# Mutating a minibinder against a lipocalin-like domain-containing protein

The target, a lipocalin-like domain-containing protein: MDERNQFIGIWRLMKWTAKQGDGQVLYPYGEDAVGQILYDAKGNVMVEIMKQQRKLFASNDFLHGTAEEILSAYNGFIAYCGTYDIDLVAKRVIHHIKISSFPNWVGQDQIRYYDFQNGSLRLRAPAIGTAQHELIWQKIQ

The starting binder, 93 residues long: MEVKYKLSGIAEEEFESEEDLEEALEEYMDEEIVEKIIEIIEKAIERVENGAKWQNVQKLVKNENEEYILLLYVKRVGDEITAEVLLEPNNPQ

In silico complex, binder last:
Amino acid sequence: MDERNQFIGIWRLMKWTAKQGDGQVLYPYGEDAVGQILYDAKGNVMVEIMKQQRKLFASNDFLHGTAEEILSAYNGFIAYCGTYDIDLVAKRVIHHIKISSFPNWVGQDQIRYYDFQNGSLRLRAPAIGTAQHELIWQKIQ
Amino acid sequence: MEVKYKLSGIAEEEFESEEDLEEALEEYMDEEIVEKIIEIIEKAIERVENGAKWQNVQKLVKNENEEYILLLYVKRVGDEITAEVLLEPNNPQ
Repeated sequence: MDERNQFIGIWRLMKWTAKQGDGQVLYPYGEDAVGQILYDAKGNVMVEIMKQQRKLFASNDFLHGTAEEILSAYNGFIAYCGTYDIDLVAKRVIHHIKISSFPNWVGQDQIRYYDFQNGSLRLRAPAIGTAQHELIWQKIQ
Repeated sequence: MEVKYKLSGIAEEEFESEEDLEEALEEYMDEEIVEKIIEIIEKAIERVENGAKWQNVQKLVKNENEEYILLLYVKRVGDEITAEVLLEPNNPQ
């Protein structure tokens, strides 16, 4: 099977870990984080991940949160979309970000090393300088 | 402030000046690509000099002929800045 075709679909987040330099494993959005990544055949990628628990806005109006509510909502949610390219030899996918909830990623790249196992996709951030992030995705469509 | 550069990926070498790093990179890639890489490194160093604790940058750098992955980690330790520069060719399909 062409590995490029294996990416295509909708994937549910199963686990997100960050391994520290001392070997300690953290869960940036908790062990119950929820997320979805989509790769389409035209080269588009879409990602959203959130904490299971975020404060509701008392106003029930998304334009009228308190500072604490807005902070909770932002700190527990990340989304971006753009395009992707794959290097099949290096086992690397690059996400070229056009839109992002984190402003610093707009127009930037996110590099991930990948492998496929048992219907799952593992995406690992590069191991240079910071915690090693790893996300396990399971295909749902 | 003193900056030390650690190149990995395409080569394994350390440099004590940006000029020496730039010259070494010209042996591997087009001048246009080297200029873009150096500009990115300079901006990251400037941010650390101006108070950021570190800078972690990921970027595909390309022109019409070639593409390179840049992974850059710049940090300040005391009076010294270390720039870890990982470069690999990129060959998308």

The site spans target strands carrying I86, D87, R92, I94, H96 and G107 through Y113, along with loop residues L88, V89, P126 and I128 through T130. The binder meets it with its third, fourth and fifth strands and its terminal loop.

All structures and binding outcomes here are computed, and none has been tested by experiment. Each design is made from, and compared with, the best so far, called the incumbent. Mutations are always in the binder.

## N56V and E88F

Binder N56, on the third strand, grazes target I128. E88, on the fifth, forms a salt bridge with target R92 and a hydrogen bond with target Y113. Are N56V and E88F predicted to weaken binding?

Yes, greatly. V56 makes only glancing contacts, F88 merely brushes R92 and Y113, and the binder loses backbone hydrogen bonds to target I86, D87 and R92. Removing the charge opposite the arginine is a likely cause, though the two mutations are not separated.

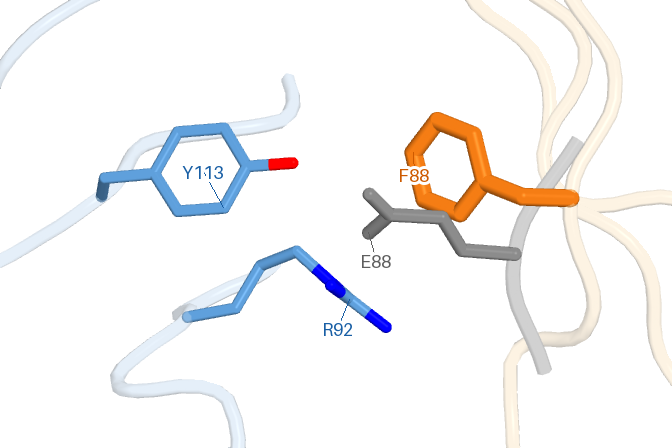
E88F beside target R92 and Y113, with the old side chain gray, the new one orange and target residues blue. Dashes in these pictures mark polar contacts in a single prediction; the description keeps to bonds found in a majority of the models.

## N90F

Binder N90, in the terminal loop, hydrogen-bonds to target R92. How does N90F change predicted binding?

It impairs it. The ring lies against target I86, D87 and I94 but cannot keep the hydrogen bond, and binder E88 loses its bond to target Y113. Added nonpolar contact seems a poor exchange for these polar links.

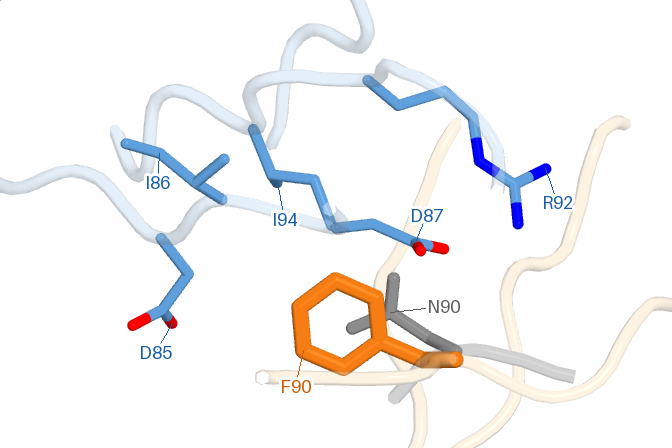
N90F with target D85, I86, D87, R92 and I94.

## E88W

E88W replaces the binder glutamate that holds target R92 and Y113. Is the modelled binding weaker or stronger?

Much weaker, and the binder can no longer be placed reliably. There are no trustworthy contacts to read, but a bulky, neutral tryptophan cannot supply the salt bridge.

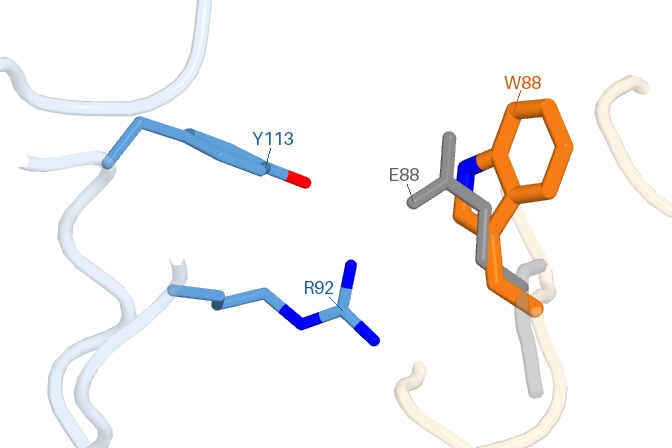
E88W with target R92 and Y113.

## N91H

Binder loop residue N91 hydrogen-bonds through its backbone to target D87. Is N91H expected to make a weaker binder?

No, a stronger one. Histidine keeps that bond, adds a side-chain hydrogen bond to D87, and rests against target D87 and V89. A ring may suit this spot better than a small amide, though which contact matters is uncertain. This design becomes the incumbent.

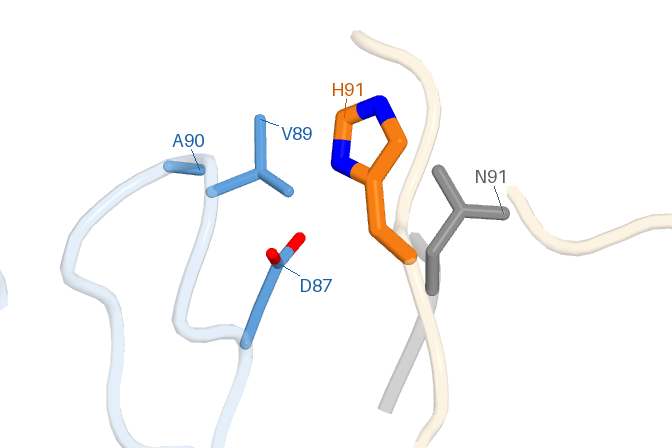
N91H with target D87, V89 and A90.

## L86A and N90F

Binder L86, on the fifth strand, skims target I128, while N90 touches target D87 and bonds to R92. What is the predicted effect of L86A with N90F?

Binding is badly impaired. A86 still skims I128, and F90 spreads over target D85, I86, D87 and I94. The bond from position 90 to R92 goes, as do those from binder E88 and the H91 side chain. N90F probably repeats its earlier harm, and the alanine's share is unknown.

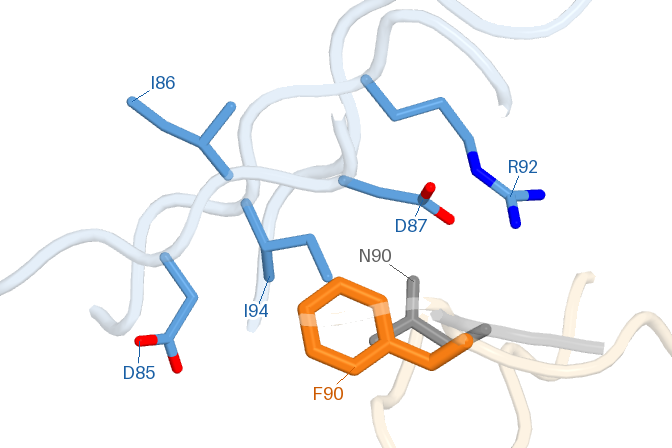
N90F with target D85, I86, D87, R92 and I94.

## E88M

Binder E88 pairs with target R92 and Y113. With E88M, is predicted binding weaker or stronger?

Far weaker. Methionine hardly reaches either partner, and binder H91 loses its side-chain hold on target D87 and V89. Since a flexible side chain of similar length also fares poorly, the carboxylate is probably what counts.

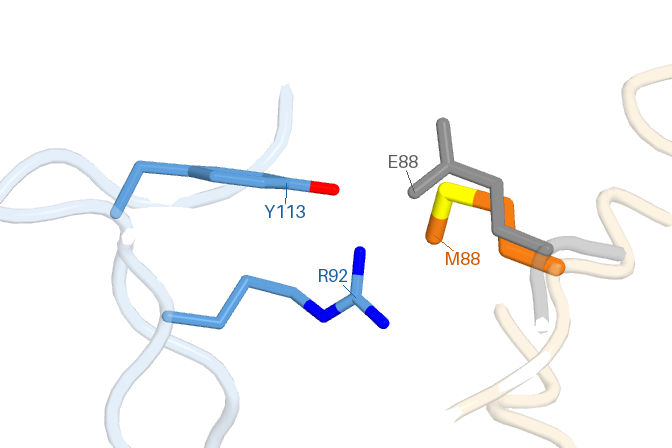
E88M with target R92 and Y113.

## L60I and E84K

Binder L60, on the third strand, touches target I94 and makes a backbone hydrogen bond to D109. Binder E84, on the fifth, lightly brushes target I128 and G129. Do L60I and E84K lower predicted binding?

Yes, they do. I60 keeps the leucine's contacts and K84 settles against I128, but binder H91 loses its side-chain contacts. The local changes do not explain the decline, and neither mutation can be singled out.

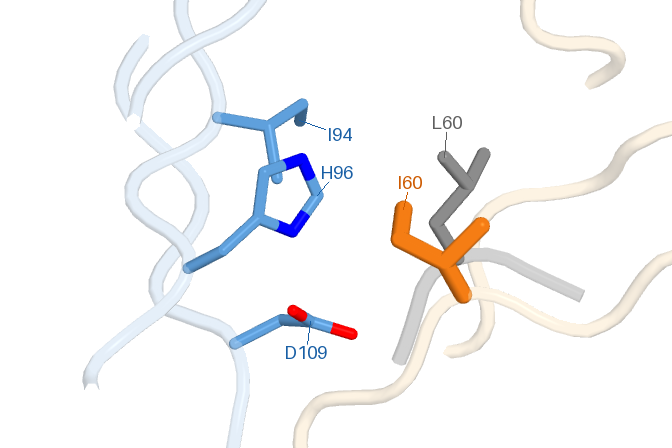
L60I with target I94, H96 and D109.

## Q58Y and E88S

Binder Q58, on the third strand, lies against target I111 and hydrogen-bonds to its backbone, while E88 holds target R92 and Y113. How does binding fare in the model with Q58Y and E88S?

It is severely impaired, with no dependable placement of the binder. Serine is short and uncharged, so the missing salt bridge could be enough, leaving the tyrosine's effect unresolved.

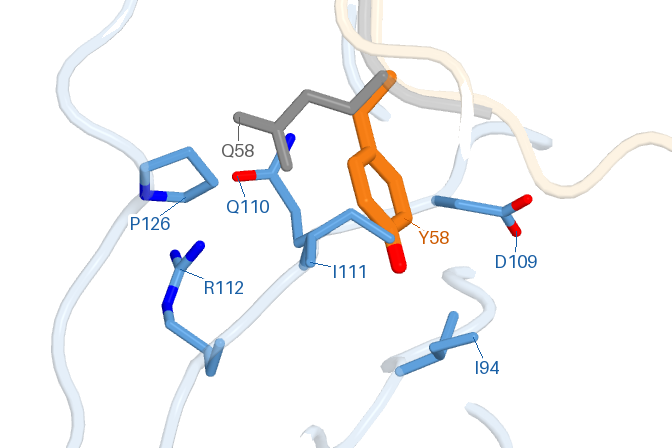
Q58Y laid onto the earlier design's pose, with target I94, D109, Q110, I111, R112 and P126.

## N90F and Q93N

Binder N90 contacts target D87 and R92, and the terminal Q93 leans on target R4. Weaker or stronger: the prediction for N90F with Q93N?

Weaker by a wide margin. N93 makes a backbone hydrogen bond to R4 and touches target L88. F90 again trades the R92 bond for surface contact, and binder E88 and H91 each lose a hydrogen bond. The recurring pattern suggests phenylalanine disturbs its neighbours, although Q93N may contribute.

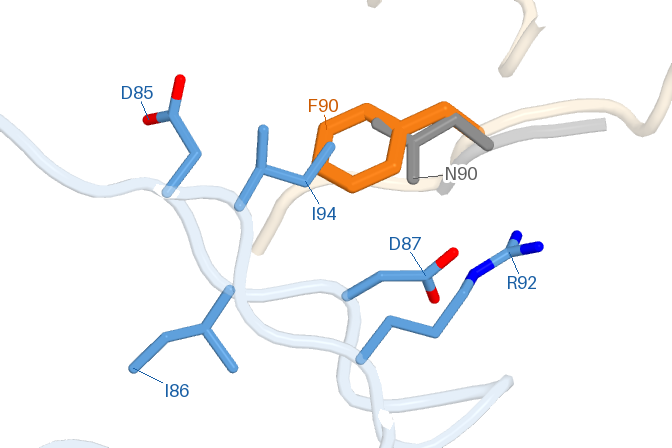
N90F with target D85, I86, D87, R92 and I94.

## L60P and P89F

Binder L60 touches target I94, and its backbone bonds to D109. The backbone of binder P89, on the fifth strand, bonds to target R92. Are L60P and P89F predicted to loosen binding?

Yes, sharply. F89 keeps its backbone bond, but P60 only rests against D109, losing both the hydrogen bond and I94. Proline has no backbone NH and fits strands poorly, making it the likelier, though unproven, cause.

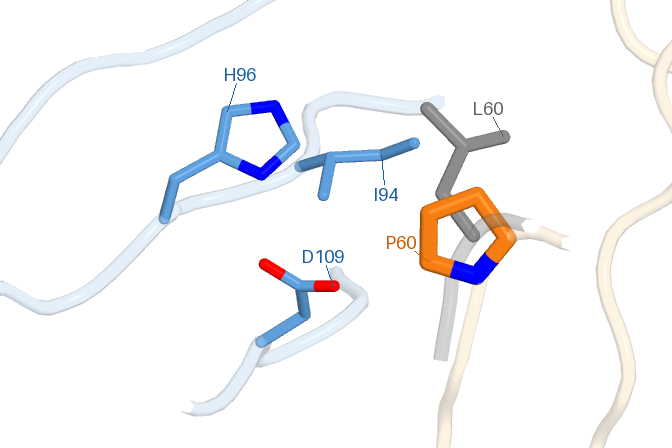
L60P with target I94, H96 and D109.

## I69V and L71A

On the binder's fourth strand, I69 sits against target R92, I94 and I111, and L71 against target I111, P126 and I128. What do I69V and L71A do to computed binding?

They improve it. V69 keeps the same partners, A71 retains P126 and I128, and binder E84 gains a hydrogen bond to the backbone of target G129. Smaller side chains may let the surfaces settle together, though the credit belongs to the pair. Both join H91 in the new incumbent.

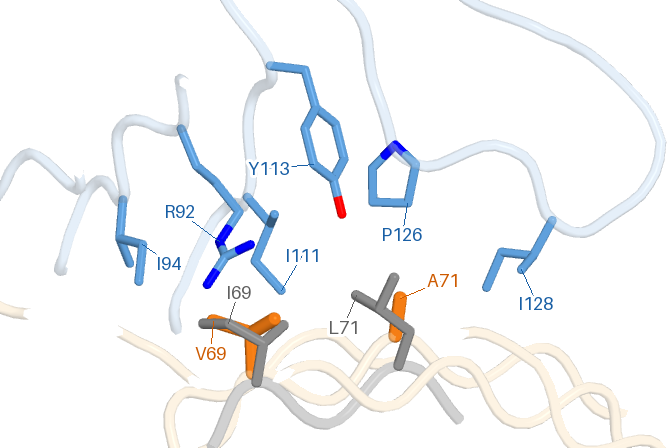
I69V and L71A with target R92, I94, I111, Y113, P126 and I128.

## H91Y

Binder H91 bonds to target D87 through both backbone and side chain, and touches target V89. Is predicted binding weaker or stronger with H91Y?

Neither: it is about the same. Tyrosine keeps only the backbone bond, while binder Q93 gains one to target I86. Histidine's side-chain contacts therefore look dispensable here, or can be offset. The incumbent keeps H91.

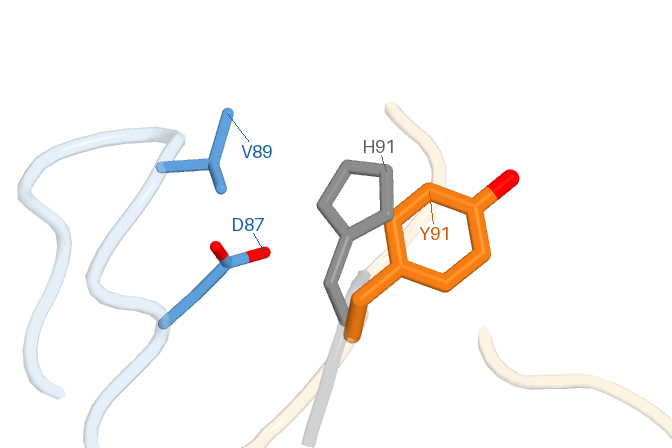
H91Y with target D87 and V89.

## Q58S and N90Y

Binder Q58 bonds to the backbone of target I111 and touches I111 and P126, while N90 bonds to target R92. Should Q58S with N90Y weaken binding, according to the prediction?

Yes, by a lot. S58 retains only contact with I111. Y90 bonds to target D85 and touches I94, leaving R92, and binder K59 loses its bond to target G107. Losing polar anchors in separate parts of the site probably outweighs the new bond.

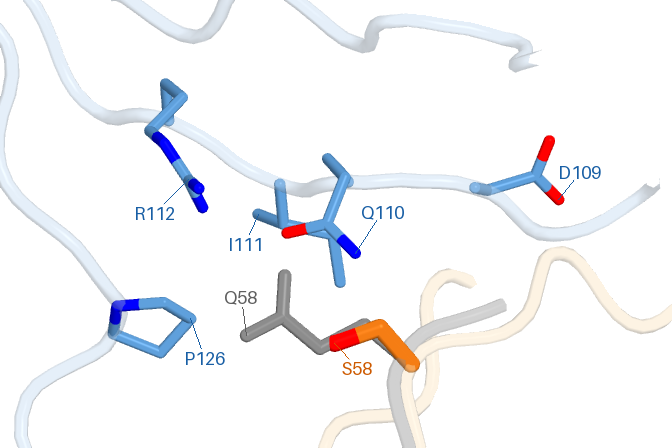
Q58S with target D109, Q110, I111, R112 and P126.

## N90S

N90S shortens the binder side chain that hydrogen-bonds to target R92. What is the expected binding outcome?

Binding is impaired. Serine only grazes target D87, R92 and I94, and binder H91 loses its side-chain bond to D87. Small and large replacements alike give up the R92 bond, suggesting that asparagine's reach and polarity both matter.

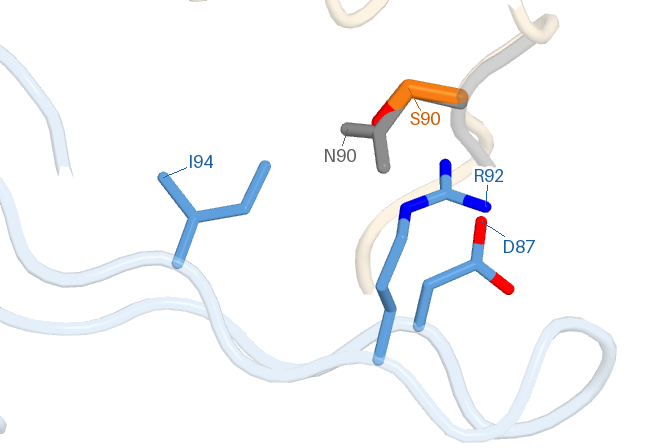
N90S with target D87, R92 and I94.

## K59E

Binder K59, on the third strand, hydrogen-bonds to the backbone of target G107. Does the model make K59E weaker or stronger?

Weaker. Glutamate loses that bond and just brushes target Q108 and I111, while binder L60 loses its backbone bond to target D109. A carboxylate cannot donate a hydrogen bond to a backbone carbonyl as lysine can, and nearby D109 may repel it.

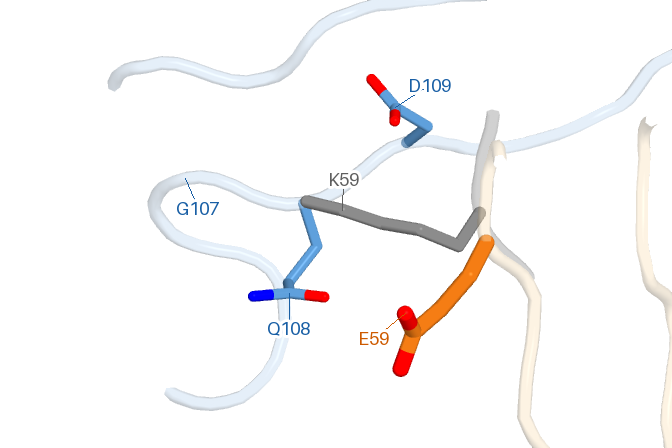
K59E with target G107, Q108 and D109.

## L60F

Binder L60 lies against target I94 and H96, with its backbone bonded to D109. Is L60F predicted to reduce binding?

Yes. Phenylalanine keeps all the same partners, so the contacts offer no explanation. The rigid ring may simply fit less comfortably than leucine.

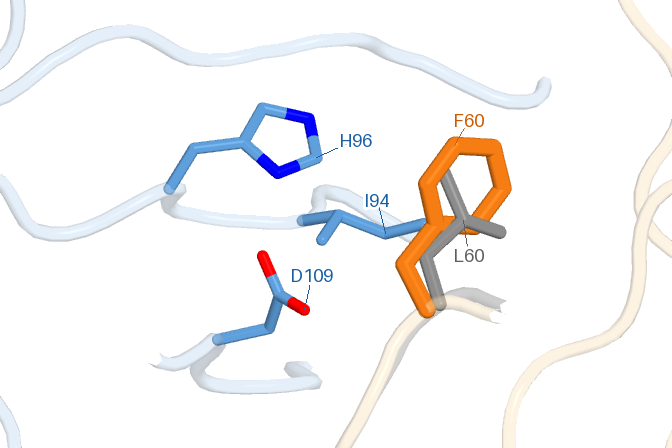
L60F with target I94, H96 and D109.

## What this target wants

The best design carries I69V, L71A and N91H. Its modelled interface is confident, and its predicted binding is far better than that of the start.

Final binder: MEVKYKLSGIAEEEFESEEDLEEALEEYMDEEIVEKIIEIIEKAIERVENGAKWQNVQKLVKNENEEYVLALYVKRVGDEITAEVLLEPNHPQ

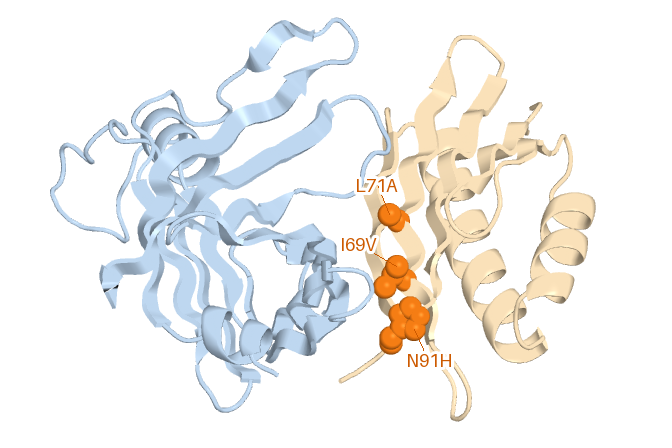
The final complex, with the target pale blue, the binder pale orange and the side chains that differ from the start as orange spheres.

The predictions favor polar partners around target R92: glutamate at binder position 88, which also bonds to target Y113, and asparagine at 90. Next door, the backbones of binder 89 and 91 bond to target R92 and D87, and histidine or tyrosine serves about equally at 91.

On the binder's third strand, they favor lysine at 59 for target G107 and leucine at 60 beside target I94 and H96, with its backbone bonded to D109. Glutamine at 58 bonds to target I111, though it is never mutated alone. Across target I94, I111, P126 and I128, they favor the compact nonpolar pair V69 and A71, with binder Y73 and E84 meeting the target's loop around G129.

They argue against neutral residues at binder 88, aromatics or serine at 90, a negative charge at 59, and phenylalanine or, less certainly, proline at 60. On this target, extra hydrophobic bulk is not predicted to repay the loss of a well-placed polar bond.